A phenylalanine, with its large, flat, nonpolar ring, ends the target sequence studied here, a DUF3892 domain-containing protein from Polyangiaceae. The binder is a nanobody, numbered sequentially along its chain rather than by an antibody scheme. All structures are models, and every effect on binding is computed from them, not measured.

Target: MANYIGCVEHEDGRIKKLRVYESKEWKTKDRKTVVSEIDDSKTEYYTWYYNPKTEKYESGPQVNVVWVNRVAFLRTDRNNYAADNLGSLPPLDRCPF

Starting nanobody: QVQLQESGGGLVQAGGSLRLTCALSERINSDLIVGWFRQPPGKEREFVASLIVSSGSTHYTDSVKGRFTISRDNAENTLYLQMNSLKTEDTAVYYCAALRLEDDSNLSWRLYWGQGTQVTVSS

Here is the predicted structure of the unmutated complex.
Amino acid sequence: MANYIGCVEHEDGRIKKLRVYESKEWKTKDRKTVVSEIDDSKTEYYTWYYNPKTEKYESGPQVNVVWVNRVAFLRTDRNNYAADNLGSLPPLDRCPF
Amino acid sequence: QVQLQESGGGLVQAGGSLRLTCALSERINSDLIVGWFRQPPGKEREFVASLIVSSGSTHYTDSVKGRFTISRDNAENTLYLQMNSLKTEDTAVYYCAALRLEDDSNLSWRLYWGQGTQVTVSS
Repeated sequence: MANYIGCVEHEDGRIKKLRVYESKEWKTKDRKTVVSEIDDSKTEYYTWYYNPKTEKYESGPQVNVVWVNRVAFLRTDRNNYAADNLGSLPPLDRCPF
Repeated sequence: QVQLQESGGGLVQAGGSLRLTCALSERINSDLIVGWFRQPPGKEREFVASLIVSSGSTHYTDSVKGRFTISRDNAENTLYLQMNSLKTEDTAVYYCAALRLEDDSNLSWRLYWGQGTQVTVSS
């Protein structure tokens, strides 16, 4: 069963906490938990974004863990950049979830 | 389909209070997330507050925490925004919103908007 990320909180330019839809509930998870669920447990994660053209929240691309110099990054592309990139998700303090 | 109608806007002096009301056309049930957004003059619509009906959890943008309270009355199918200690920066058109789970198998959520109610805070 797939999980969805709707909002993220950054600290020092990196994702620290995520607002996640899991098992019909919205909950907050830390970065380490999400990385472990993707990398170890093979849990599928997707972004969840608002499309103003359709006026709906829609599933975005799959989130992957990318390892660069033994550091894990959360990305929706397959580039090996040493940075998180889940697109334009709102911060937790502007999260309606 | 959810229809939303706001009321309670108006002109108020800074430091004052207003209570916005939103009437929903259907029962407030566990497949809804309800909330308030606002559009300040010359700015994009921004999030104010939300309530996740299934859990009862509330969320607020930082600029309104401690001053605004979202609540509901399920018997009246009504959502409220109590706005206290109003500032001139709170001047905006306020919109009631509902995010409704349309299809659990596709996780299809649809966003419904009200028509908006003007709140003007004078100094």

That phenylalanine, F97, closes a tail running from D93. Beside it, the target's strands present the aromatic residues Y4, Y21, W26, W48, Y50 and Y57 and the charged pair E55 and K56. The nanobody meets the tail with CDR1, CDR2 and framework residues, and the strands mainly with CDR3. Each round mutates the running best, initially the starting nanobody.

Round 1 changes I to Q at position 33 and L to E at position 107, which is predicted to harm binding. In CDR1, I33 lies against the target's F97, while L107 in CDR3 nestles among the target's Y4, Y21 and W48. The variant cannot be placed reliably, but polar groups plausibly suit these greasy surfaces poorly. Both mutations are dropped.

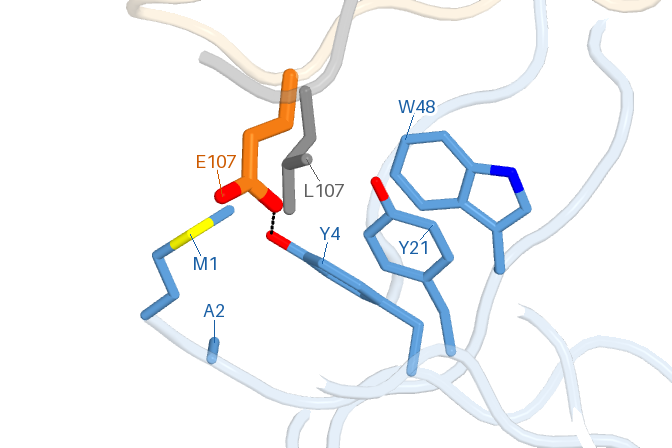
L to E at position 107 near the target's Y4, Y21 and W48, with the old side chain gray, the new one orange and target residues blue. Only one of the repeated predictions is pictured each time, with dashes for its possible hydrogen bonds; a bond that most other predictions lack is treated as absent in the text.

In round 2, with I to R at position 33, S to R at position 50 and L to F at position 99, modeled binding comes out weaker than for the running best. The binder's S50, in CDR2, hydrogen-bonds to the backbone of the target's P96, and L99, in CDR3, touches the target's Y57 and F97. No dependable complex emerges. Bulkier residues may crowd the tail, and none is kept.

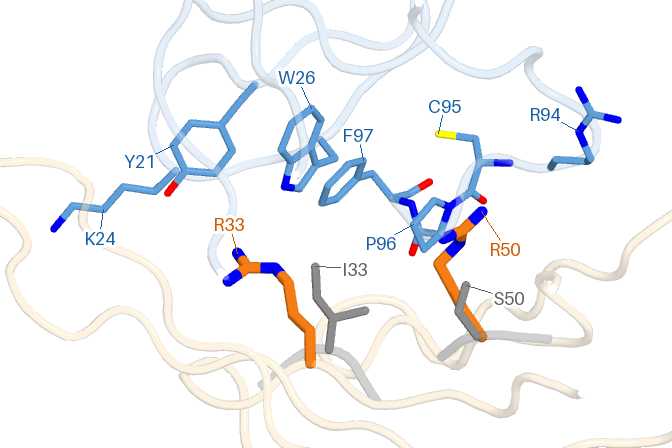
S to R at position 50 and I to R at position 33, laid onto the earlier design's pose near the target's W26, P96 and F97.

Round 3 pairs S to A at position 50 with L to Y at position 99, for a predicted loss of affinity. Alanine lacks the hydroxyl that bonds to the target's P96, and tyrosine needs more room than leucine. With the binding mode uncertain, either could be responsible, and the starting design stands.

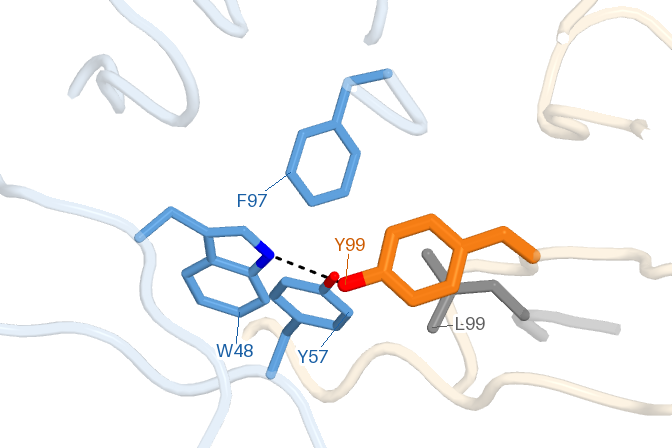
L to Y at position 99 near the target's W48, Y57 and F97.

Introducing S to M at position 50 and L to I at position 99 in round 4 should make binding weaker. Methionine also forfeits the hydroxyl, and isoleucine branches closer to the backbone than leucine. The model offers no trustworthy arrangement to separate these effects, and the pair is discarded.

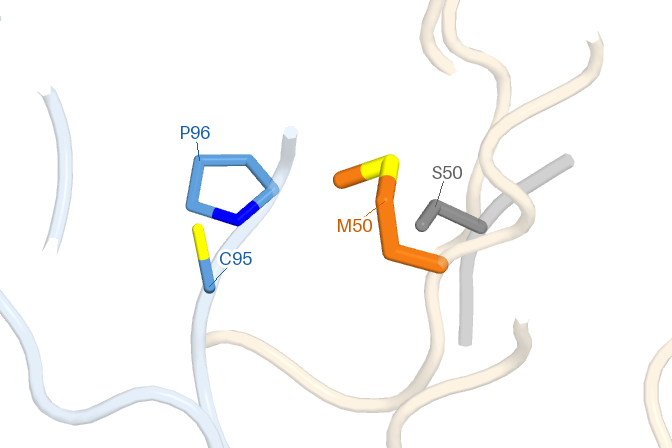
S to M at position 50 near the target's C95 and P96.

In round 5, the computed effect of S to N at position 108 and R to Y at position 110 is unfavorable. In CDR3, S108 only grazes the target's K56, and R110 rests against it despite their shared positive charge. Removing that repulsion might seem helpful, so the old contacts do not explain the loss, and the new ones are unresolved. The running best is unchanged.

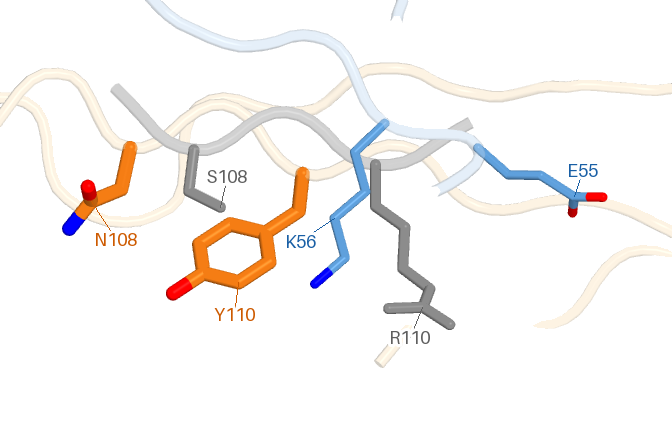
R to Y at position 110 and S to N at position 108 near the target's E55 and K56.

Where round 6 changes L to V at both positions 107 and 111, predicted affinity climbs sharply. V107 retains the target's Y4, Y21 and W48. V111 keeps leucine's contact with the target's Y50 and its backbone hydrogen bond to E55, and now also fits against E55 and Y57. Valine favors extended backbones and may settle this strand pairing. Elsewhere, the binder's E102 gains a salt bridge to K56 and its I52 reaches W26, though L99 leaves F97. Both valines enter the running best.

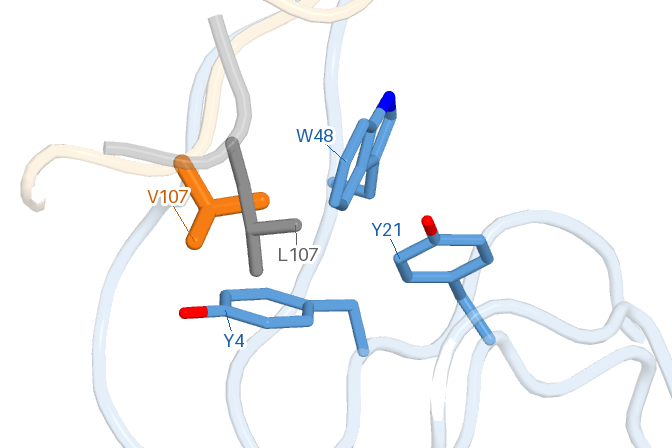
L to V at position 107 near the target's Y4, Y21 and W48.

Round 7 changes I to H at position 52, L to I at position 101 and W to E at position 109, which is predicted to be very harmful. The binder's I52, in CDR2, touches the target's W26 and F97, its W109 touches Y21 and W48, and its L101 has no lasting contact. The variant finds no convincing fit, perhaps because polar residues now face aromatic rings. It is set aside.

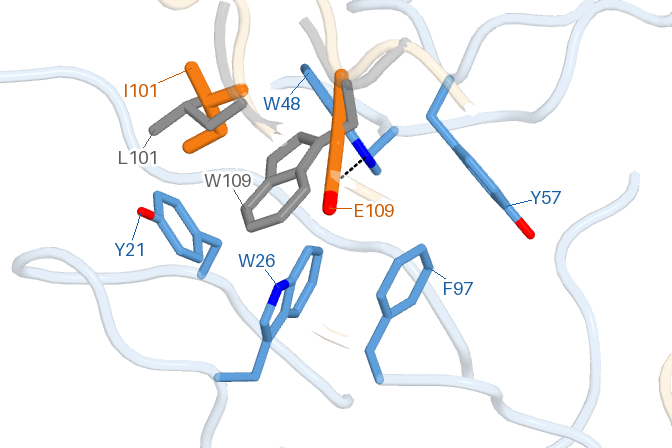
W to E at position 109 and L to I at position 101 near the target's Y21, W48 and Y57.

In round 8, with W to M at position 109 and R to K at position 110, modeled binding comes out stronger. M109 gives up the target's Y21 but keeps W48 and a backbone hydrogen bond to Y57. K110 still lies along the target's K56 and forms a salt bridge to E55 that arginine does not, a plausible source of the gain. The binder's L99 also regains F97. This variant becomes the running best.

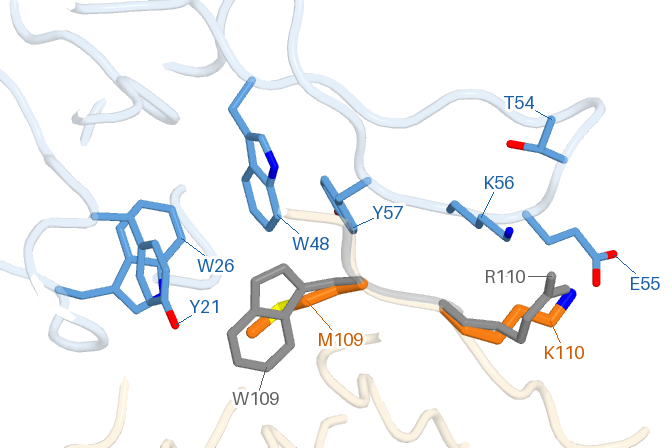
W to M at position 109 and R to K at position 110 near the target's W48, E55, K56 and Y57.

Round 9 combines V to L at position 34 with D to G at position 104, giving about the same predicted affinity. Neither position holds a persistent target contact before or after. The binder's framework residue T61 gains hydrogen bonds to the target's D93, while contacts with W26 and Y21 lapse, so the shifts may cancel. Neither mutation is adopted.

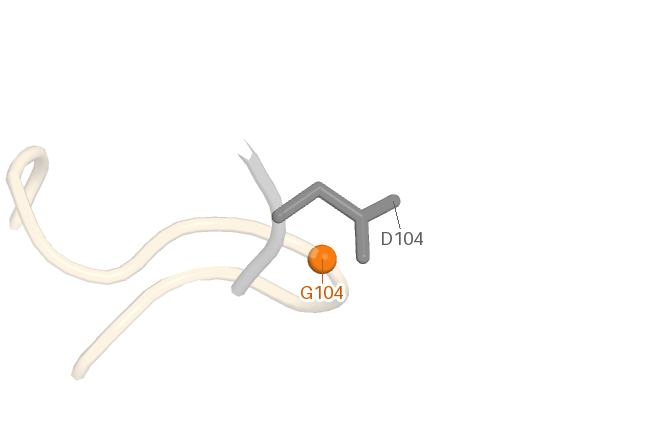
D to G at position 104, with no target residue close enough to be drawn.

Introducing S to G at position 50 and I to V at position 52 in round 10 should weaken binding. G50 loses both the hydrogen bond and the packing with the target's P96. The shorter V52 still touches the target's F97 but no longer reaches W26. Trimming both side chains appears to loosen the hold on the tail, and the round 8 design stays.

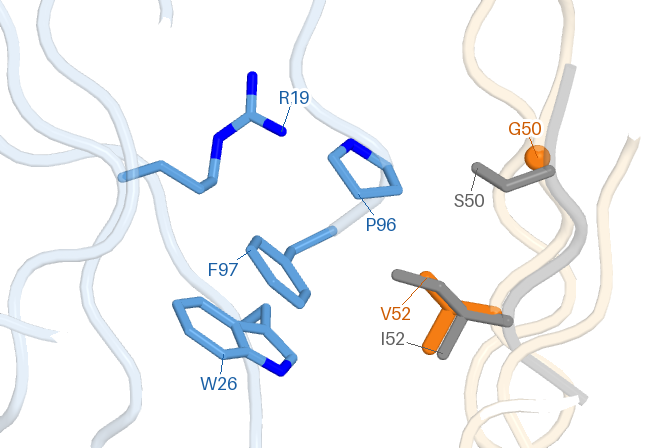
I to V at position 52 and S to G at position 50 near the target's W26, P96 and F97.

In round 11, the computed effect of H to E at position 59 and K to R at position 110 is strongly unfavorable. In CDR2, H59 rests on the target's F97, whereas E59 only brushes R19, C95 and F97. R110 stays against the target's K56 but loses the salt bridge to E55. Tail and strand contacts both suffer, so the cause cannot be assigned, and neither mutation is kept.

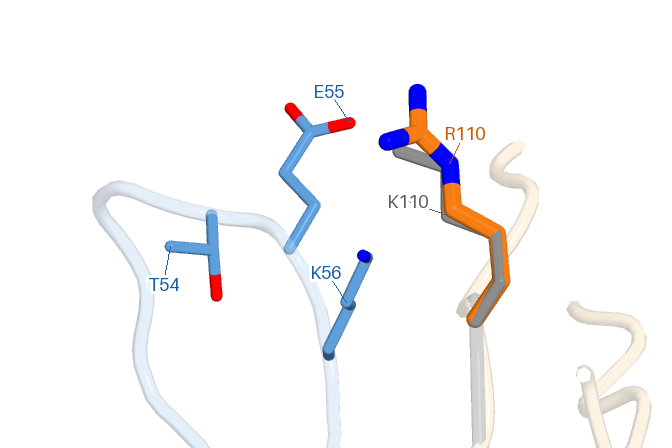
K to R at position 110 near the target's T54, E55 and K56.

Where round 12 changes S to P at position 50 and E to Y at position 102, predicted affinity falls steeply. P50 still touches the target's P96 but cannot donate a hydrogen bond. Y102, in CDR3, gives up the salt bridge to the target's K56 and makes no stable contact instead. These lost polar links probably account for much of the drop, and the running best holds.

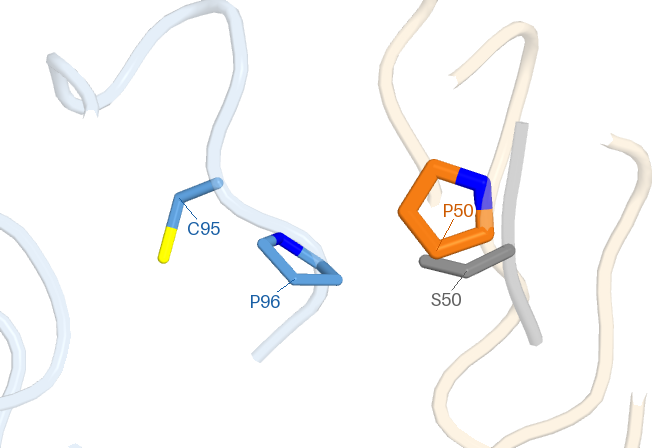
S to P at position 50 near the target's C95 and P96.

Round 13 changes I to T at position 52, L to I at position 99 and K to R at position 110, which is predicted to harm binding. T52 leaves the target's W26 and F97, I99 keeps Y57 but loses F97, and R110 again lacks the bridge to E55. Thinner packing around the terminal ring may add to the electrostatic cost. All three are dropped.

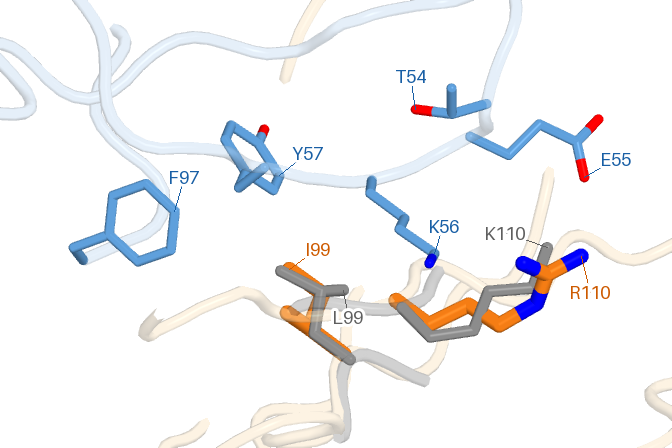
K to R at position 110 and L to I at position 99 near the target's E55, K56, Y57 and F97.

In round 14, with D to R at position 103, D to G at position 104 and V to L at position 107, modeled binding comes out stronger. Positions 103 and 104 stay clear of lasting target contact. V107 by now touches only the target's Y4 and Y21, and the longer leucine recovers W48. The binder's T61 also hydrogen-bonds to the target's D93, though its W113 loses a bond to Y50. Fuller packing may help, but no mutation is isolated. All three are carried forward.

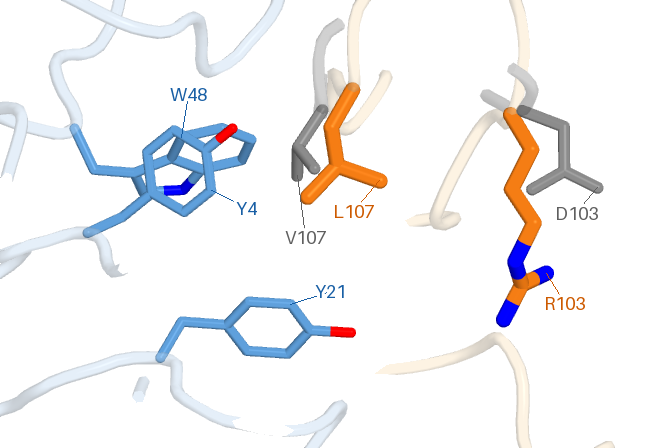
V to L at position 107 and D to R at position 103, with the target's Y4, Y21 and W48.

Round 15 pairs S to E at position 50 with L to Y at position 107, for a large predicted loss of affinity. Glutamate cannot replace serine as a donor to the target's P96 carbonyl, and tyrosine may be too big for the space among Y4, Y21 and W48. The variant's placement is too uncertain to confirm either idea, and it is discarded.

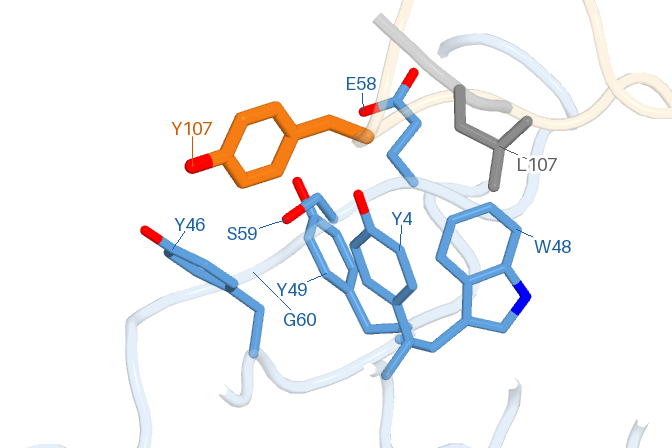
L to Y at position 107, laid onto the earlier design's pose near the target's Y4, Y46 and W48.

Introducing I to P at position 33 and M to L at position 109 in round 16 should make binding much weaker. I33 contacts the target's F97, while M109 now contributes only its backbone bond to Y57. Proline could distort CDR1, but with no credible complex, leucine cannot be cleared. Neither is kept.

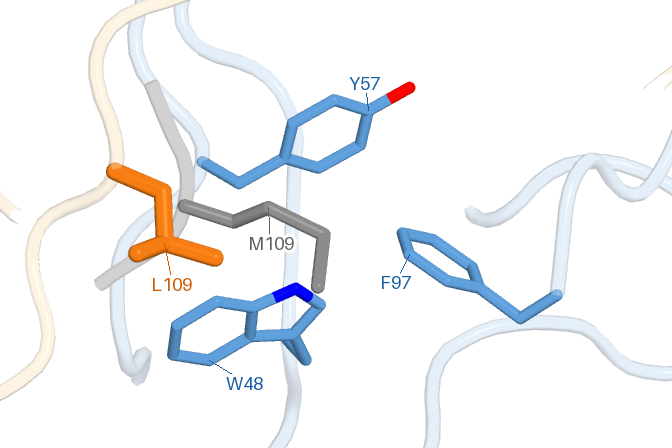
M to L at position 109 near the target's W48, Y57 and F97.

The best design overall is that of round 14, which has a confidently modeled interface and is predicted to bind far better than the start. It carries R103, G104, M109, K110 and V111, with position 107 back to leucine.

Final nanobody: QVQLQESGGGLVQAGGSLRLTCALSERINSDLIVGWFRQPPGKEREFVASLIVSSGSTHYTDSVKGRFTISRDNAENTLYLQMNSLKTEDTAVYYCAALRLERGSNLSMKVYWGQGTQVTVSS

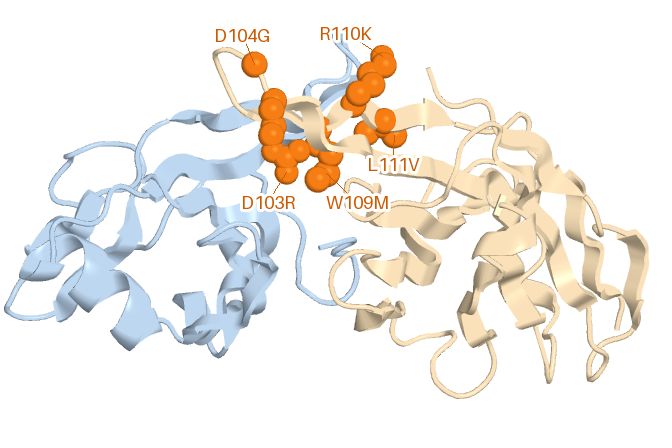
The final complex, with the target pale blue, the binder pale orange and side chains that differ from the start as orange spheres.

Because mutations always come in groups, the lessons for single positions are inferences. At the target's tail, the predictions favor surrounding F97 with the binder's I33, I52, H59 and L99, laying F47 against R94 to P96, and keeping a small hydrogen-bond donor, serine, at position 50. Along the strands, they favor a medium aliphatic residue at 107 for the target's Y4, Y21 and W48, backbone pairing through M109 and V111, and complementary charges, with the binder's K110 facing E55 and its E102 facing K56. They argue against polar or charged replacements at 33, 52 and 107, aromatic rings at 99 and 107, and giving up S50 or either salt bridge.